Engineer: The target is a helix-turn-helix protein from Actinomycetes.

Target sequence: MGFLVRKDFGAAVANAVTPRLVIQPYRAGGQAQYIESPVPPEPDDAPVARSLGWALEHLAEPIGVPDLARQAGLSPRTYLRHFVRATGTTPGKWLIAQRVQAALTMLETGDAPVEEIAAAAGFATPVTLRHHFGKLLQTSPSAYRRTFRECRAE

Starting minibinder: SKYLIRRVAEALREWIEENPDEPELPADSLFMVVVNLIFRVLEDEPDVAQFLQQMLDIFDSFAPEPDDGPVSTEDFLKVLERLAQ

In silico complex, binder last:
């Protein structure tokens, strides 16, 4: 139950904010070789990918489009055009999803209070974390942690 | 869509009225003002990413060179209002 609950929430976050998410499922009908290939990256997706790697290492800090564009070596206009093409979403929605995912991991792996988790994941306030967590996962951080612990307590 | 362009135009009009000291901005500054309005006003819209691409095209036609001198905020508002008709 705990794995299925966490997996369901993780998939919900990914599906809500990354429409170009590449999924490689094996088919239940036994034709494993027919797995849809990922969308090939375009040559100019590498600067966007670099900025995403940077953002994941700096989630706790304020990040805006100018910061991401600088990391990619692109103007803000060019950056946004390439970002949307590569990801199908906006940088703000992408960042929120990553910060919610970081909060999920912290809720599962430690006892830090929600207030500390909000700051560590890069939310300005616990209210903002609760808002986005609820919007994406339809539960609260505290309820999620309680459910996760109950499923693992056996 | 024309509805989303109208909502952004209304937000830009309000921004211009609240910022009378800035009738012109560097093109990239105006671009970021508009982008921030899109993210705020259209936060819950399901196709905001697709609309952003449309707005990028509109802005590229208005200010094709990012290094050019300041552009008029009112002139860009008029472009949006025309497109929203």
């Amino acid at each position: 139950m705990g794995f299925l609950v966490r997996k369901d929430f993780g998939a919900a976050v990914a599906n809500a904010v990354t429409p170009r998410l590449v999924i490689q499922p094996y088919r239940a009908g036994g034709q494993a070789q027919y797995i849809e290939s990922p969308v090939p990256p375009e040559p100019d997706d590498a600067p966007v990918a670099r900025s995403l790697g940077w953002a994941l290492e700096h989630l706790a800090e304020p990040i805006g489009v100018p910061d991401l564009a600088r990391q990619a070596g692109l103007s803000p206009r060019t950056y946004l055009r390439h970002f949307v093409r590569a990801t199908g979403t906006t940088p703000g929605k992408w960042l929120i999803a990553q910060r919610v995912q970081a909060a999920l991991t912290m809720l599962e792996t430690g006892d830090a209070p929600v207030e500390e988790i909000a700051a560590a994941a890069g939310f300005a306030t616990p209210v903002t974390l609760r808002h986005h967590f609820g919007k994406l996962l339809q539960t609260s951080p505290s309820a999620y942690r309680r459910t996760f612990r109950e499923c693992r307590a056996e | 869509s024309k509805y989303l362009i109208r909502r952004v135009a209304e937000a830009l009009r309000e921004w211009i009225e609240e910022n009378p000291d800035e009738p012109e901005l560097p093109a990239d500054s105006l671009f970021m003002v508009v982008v921030n309005l899109i993210f705020r006003v259209l936060e819950d819209e399901p196709d905001v990413a697709q609309f952003l691409q449309q707005m990028l095209d509109i802005f590229d036609s208005f200010a094709p060179e990012p290094d050019d001198g300041p552009v008029s905020t009112e002139d860009f508002l008029k472009v949006l209002e025309r497109l929203a008709q």

Analyst: All structures and binding effects here are computed, not measured, and may be mistaken.

Engineer: Binder D60, in helix 3, forms salt bridges with target R77 and R81. Does D60->Y reduce predicted binding?

Analyst: Yes, it reduces it sharply. The candidate has no reliable bound pose, so tyrosine's contacts are unknown. The likely cost is removing a negative charge that pairs with two arginines at once.

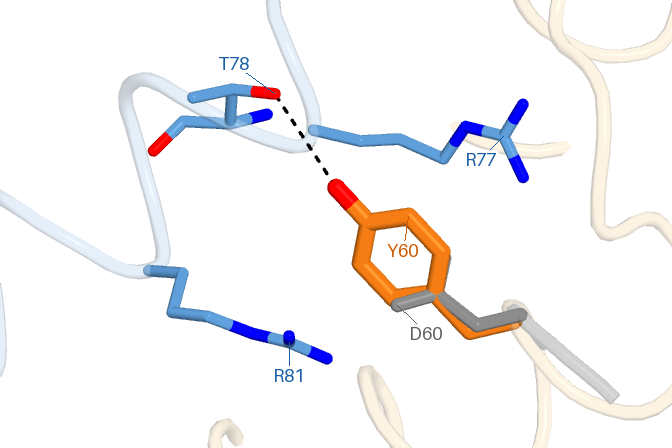
D60->Y beside target R77, T78 and R81, with the old side chain gray, the new one orange and target residues blue. Each close-up shows one of several predicted models, with close polar atoms joined by dashes; some don't hold up in repeat predictions, and the text doesn't count them.

Engineer: Binder L56, also in helix 3, rests against target L80 and R81. Up, down, or flat: binding after L56->D?

Analyst: Down, in the prediction. Aspartate makes salt bridges to target R77 and R81 and a backbone hydrogen bond to R77. But binder D28 and D60 each lose a salt bridge, and binder F31 leaves target L80. The new acid probably competes for arginines that already have partners, while giving up hydrophobic packing.

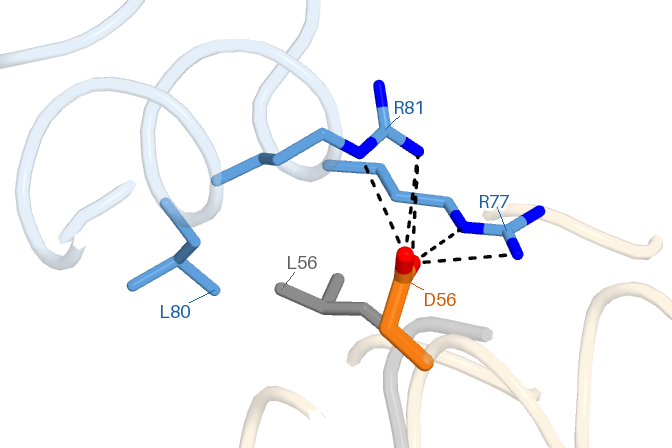
L56->D with target R77, L80 and R81.

Engineer: The binder's own P66, in a loop, only grazes target R77. Would ordering P66->E give me a better binder than I have now?

Analyst: No, an equivalent one is predicted. The glutamate finds no lasting partner, though binder E65 gains a hydrogen bond to target S75. The position seems peripheral, and the starting design remains the running best.

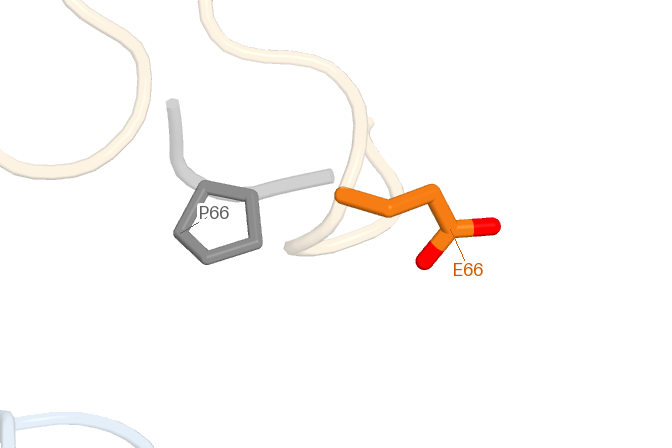
P66->E, with the old binder laid onto the new pose and no target residue near enough to draw.

Engineer: Binder F31, in helix 2, lies against target P76, R77 and L80. Any binding benefit from F31->E?

Analyst: None. It's a large predicted liability, and no dependable pose emerges. Although an arginine is nearby, this patch probably needs the broad nonpolar face of the ring to cover its proline and leucine.

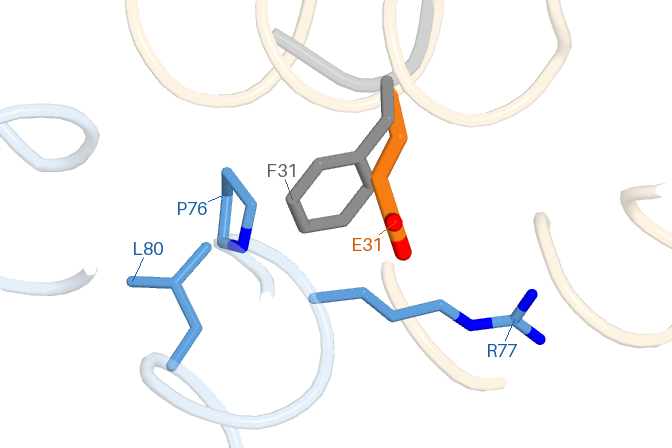
F31->E with target P76, R77 and L80.

Engineer: Binder A27, in helix 2, just brushes target R77. Is A27->Y expected to increase affinity?

Analyst: No; a decrease is expected. Tyrosine leans on target R77 and hydrogen-bonds to it, but that arginine loses its salt bridge with binder D28, its packing with binder F59 and its backbone hydrogen bond with binder A63. The ring seems to displace more than it supplies.

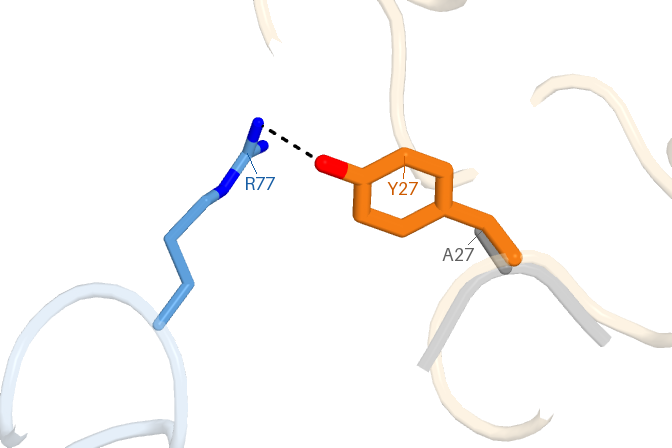
A27->Y with target R77.

Engineer: Binder Q53, in helix 3, touches target V84. Does Q53->L leave binding unchanged?

Analyst: No, predicted binding goes up. Leucine keeps target V84 and adds packing against R81. A nonpolar side chain plausibly suits both the valine and the arginine's hydrocarbon stem. This candidate becomes the running best.

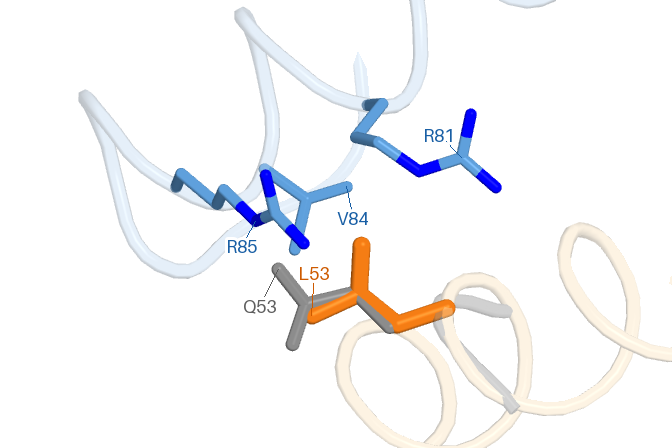
Q53->L with target R81, V84 and R85.

Engineer: In that design, binder M32 in helix 2 contacts target V65, P66 and P76. Does M32->F reduce binding?

Analyst: Yes, a reduction is predicted. Phenylalanine retains both target prolines but misses V65, and binder L56 loses contact with target R77. Flexible methionine may follow this surface better than a rigid ring can.

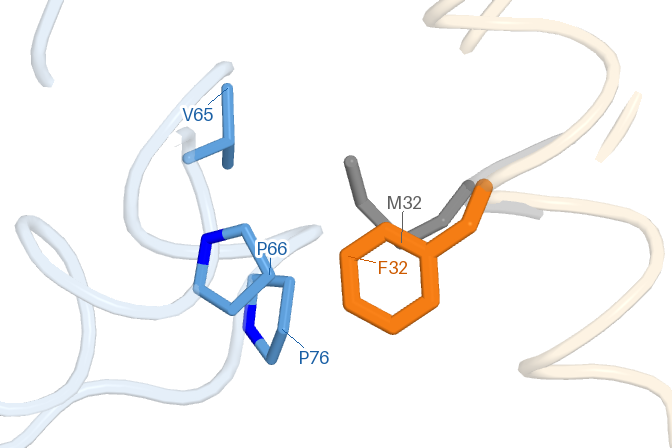
M32->F with target V65, P66 and P76.

Engineer: Binder A27 skims target R77, while binder D60 pairs with target R77 and R81. Up, down, or flat after A27->F together with D60->R?

Analyst: Far down, as modelled. Phenylalanine meets target R77, but the new arginine has no stable contact. Binder L56 and A63 lose their hold on target R77, while binder E43 gains a hydrogen bond to target H132. Charge reversal beside two arginines is a plausible cause, though neither mutation is tested alone.

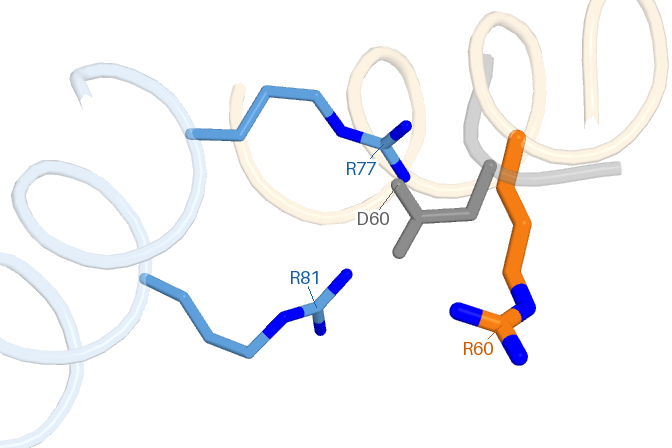
D60->R with target R77 and R81.

Engineer: Binder V48, in helix 3, hardly reaches target T90 and K93. Would ordering V48->Q give me a better binder?

Analyst: Yes, a better binder is predicted. Glutamine packs against both residues and hydrogen-bonds to target T90. Its extra length and neutral amide appear to suit this polar spot. The running best now carries Q53->L and V48->Q.

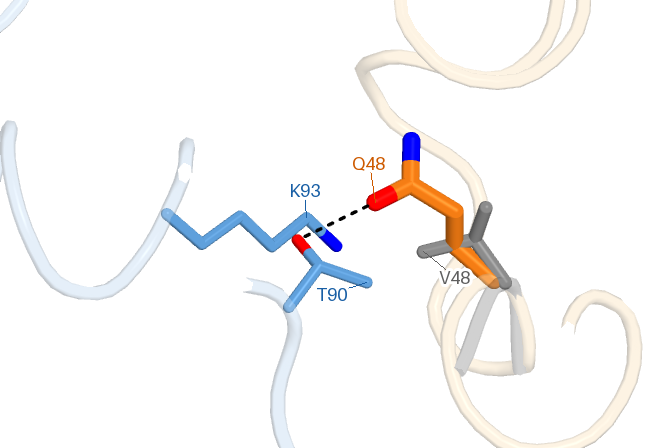
V48->Q with target T90 and K93.

Engineer: Binder F39, in helix 2, sits against target V65 and T90. Any binding benefit from F39->M?

Analyst: No predicted benefit, and no harm. Methionine settles on target P91 instead, and binder A49 loses contact with target V84. Another sizeable hydrophobic residue can apparently serve here, but the running best keeps phenylalanine.

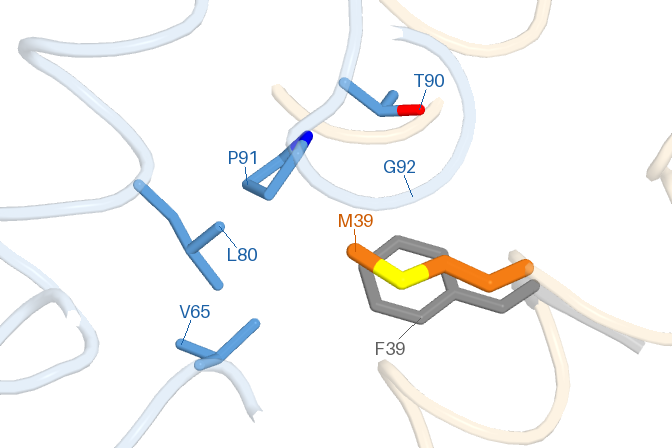
F39->M with target V65, L80, T90, P91 and G92.

Engineer: Binder Q48 hydrogen-bonds to target T90 and touches K93, and binder L53 covers target R81 and V84. Is Q48->R with L53->I expected to increase affinity?

Analyst: No; a large decrease is expected. Arginine keeps the hydrogen bond but loses the packing, while isoleucine keeps both partners. Binder F39 leaves target V65, binder A49 leaves target V84, and binder E45 loses a backbone hydrogen bond to target K93. Repulsion from that lysine or isoleucine's different branching could shift the helix, but their effects can't be separated.

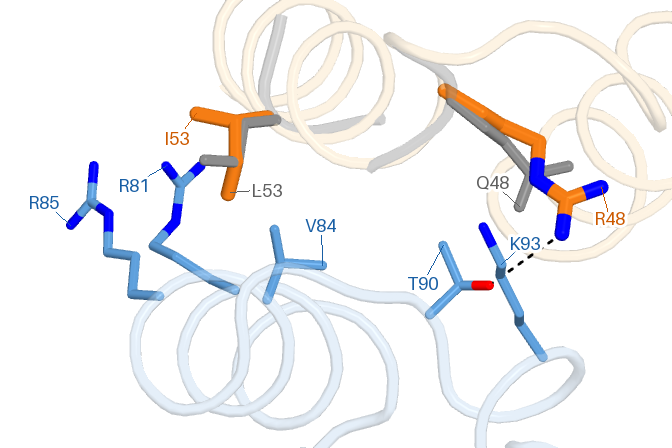
L53->I and Q48->R with target R81, V84, R85, T90 and K93.

Engineer: Binder A49, in helix 3, nestles against target V84 and T89. Does A49->T leave binding unchanged?

Analyst: No, computed binding falls steeply. Threonine touches the same residues, but binder Q48 loses packing with target T90, binder L53 loses target R81, and binder E45 loses its backbone bond to target K93. The larger, branched side chain probably wedges apart a close fit.

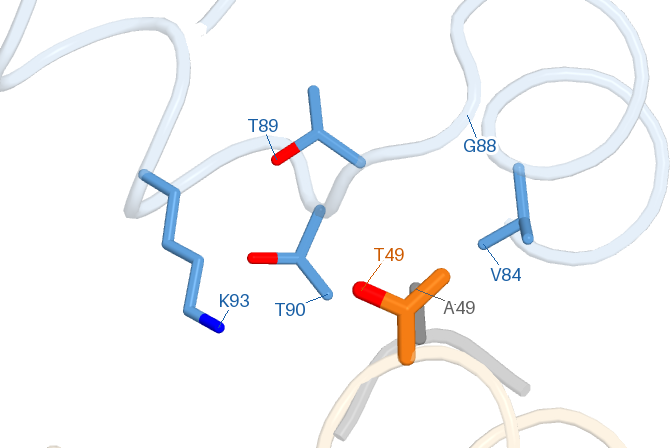
A49->T with target V84, G88, T89, T90 and K93.

Engineer: Binder D28, in helix 2, forms a salt bridge with target R77, and binder Q48 engages target T90 and K93. Does D28->S with Q48->R reduce binding?

Analyst: Yes, it reduces predicted binding. Neither new residue holds a steady contact, and binder A49 leaves target V84. Binder E65 picks up a hydrogen bond to target S75, plus packing and a salt bridge with R77, apparently too little to compensate. Both candidates with arginine at binder position 48 fare worse, but each includes a second mutation.

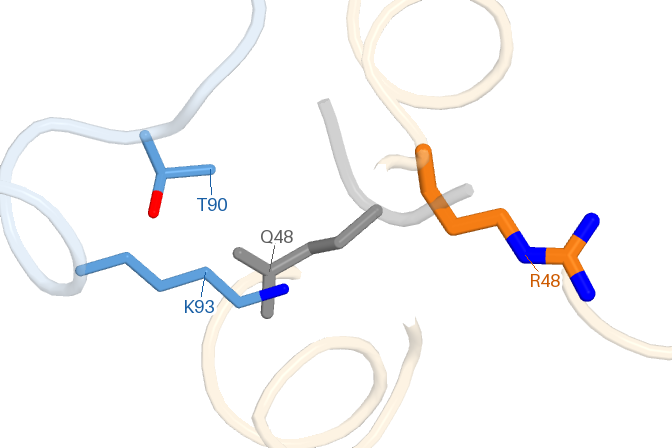
Q48->R with target T90 and K93.

Engineer: Binder L52, in helix 3, contacts target L80. Up, down, or flat: binding after L52->F?

Analyst: Down, by prediction. The ring reaches target L80, V84 and T90, but binder Q48 loses both its hydrogen bond and its packing with T90. Binder A49 also trades target V84 for G88. The added bulk seems to crowd out a useful neighbor.

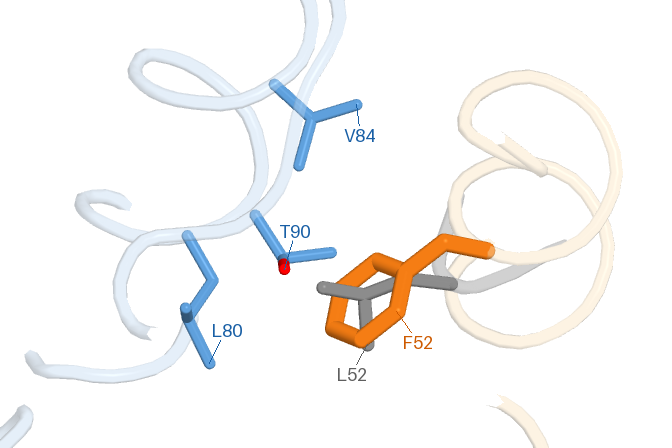
L52->F with target L80, V84 and T90.

Engineer: Binder V35, in helix 2, rests on target L80, and binder Q50, in helix 3, grazes target V84. Would ordering V35->H with Q50->M give me a better binder?

Analyst: Yes, a better one is predicted. Histidine stays on target L80, while methionine has no persistent contact. Binder F39 moves from target V65 and T90 to G92 and I96, and binder D28 replaces F31 against target P76. The interface may settle more favorably, but the contacts don't clearly explain the gain or single out either mutation. Both join the running best.

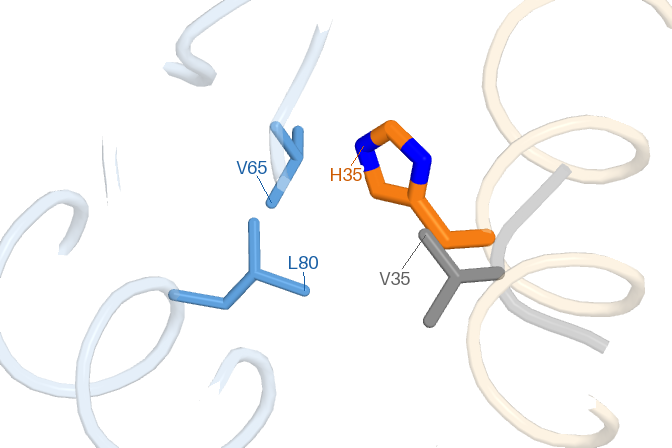
V35->H with target V65 and L80.

Engineer: Binder F39 now lies on target G92 and I96, and binder L52 lightly touches target L80, V84 and T90. Any binding benefit from F39->E with L52->D?

Analyst: None. The pair is a major predicted liability. Glutamate only brushes target T90 and G92, and aspartate sits against target L80. Binder Q48 swaps its hydrogen bond to target T90 for packing, binder F31 takes target P76 back from D28, and binder E45 regains its backbone bond to target K93. Placing two charges on mostly nonpolar surface probably costs hydration without supplying partners, though each mutation's share is unknown.

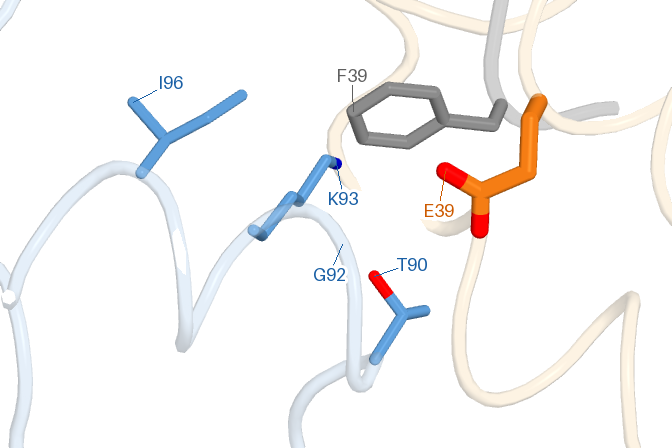
F39->E with target T90, G92, K93 and I96.

Engineer: Which design is best overall?

Analyst: The one carrying V35->H, V48->Q, Q50->M and Q53->L. It is predicted to bind far better than the start, with a confidently modelled interface.

Final sequence: SKYLIRRVAEALREWIEENPDEPELPADSLFMVVHNLIFRVLEDEPDQAMFLLQMLDIFDSFAPEPDDGPVSTEDFLKVLERLAQ

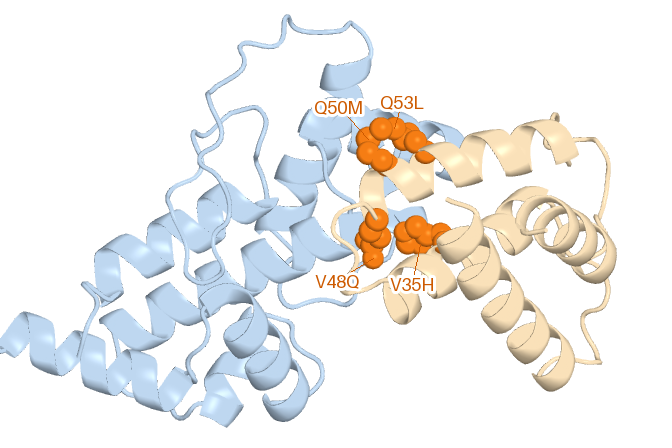
The whole final complex, with the target pale blue, the binder pale orange and side chains that differ from the start as orange spheres.

Engineer: What does this target want from a binder?

Analyst: The predictions favor acids around a hydrophobic center, presented mainly by binder helices 2 and 3. Binder D28, D57 and D60 pair with target R77 or R81, with the strongest evidence for keeping D60. In the binder's loop, E43 and D44 pair with target K135, though neither is varied.

For packing, they favor binder F31 and L56 over target R77 and L80, flexible M32 at the target's prolines, and leucine at binder position 53 against target R81 and V84. Binder position 39 accepts phenylalanine or methionine, 48 does best with glutamine reaching target T90, and 49 with small alanine. Binder H35 and M50 are supported only as a pair.

They disfavor acids in place of the hydrophobic residues, and added bulk at binder positions 27, 32, 49 and 52. Arginine at 48 or 60 is suspect, though never isolated. A new contact tends to help predicted binding when it leaves its neighbors' contacts intact.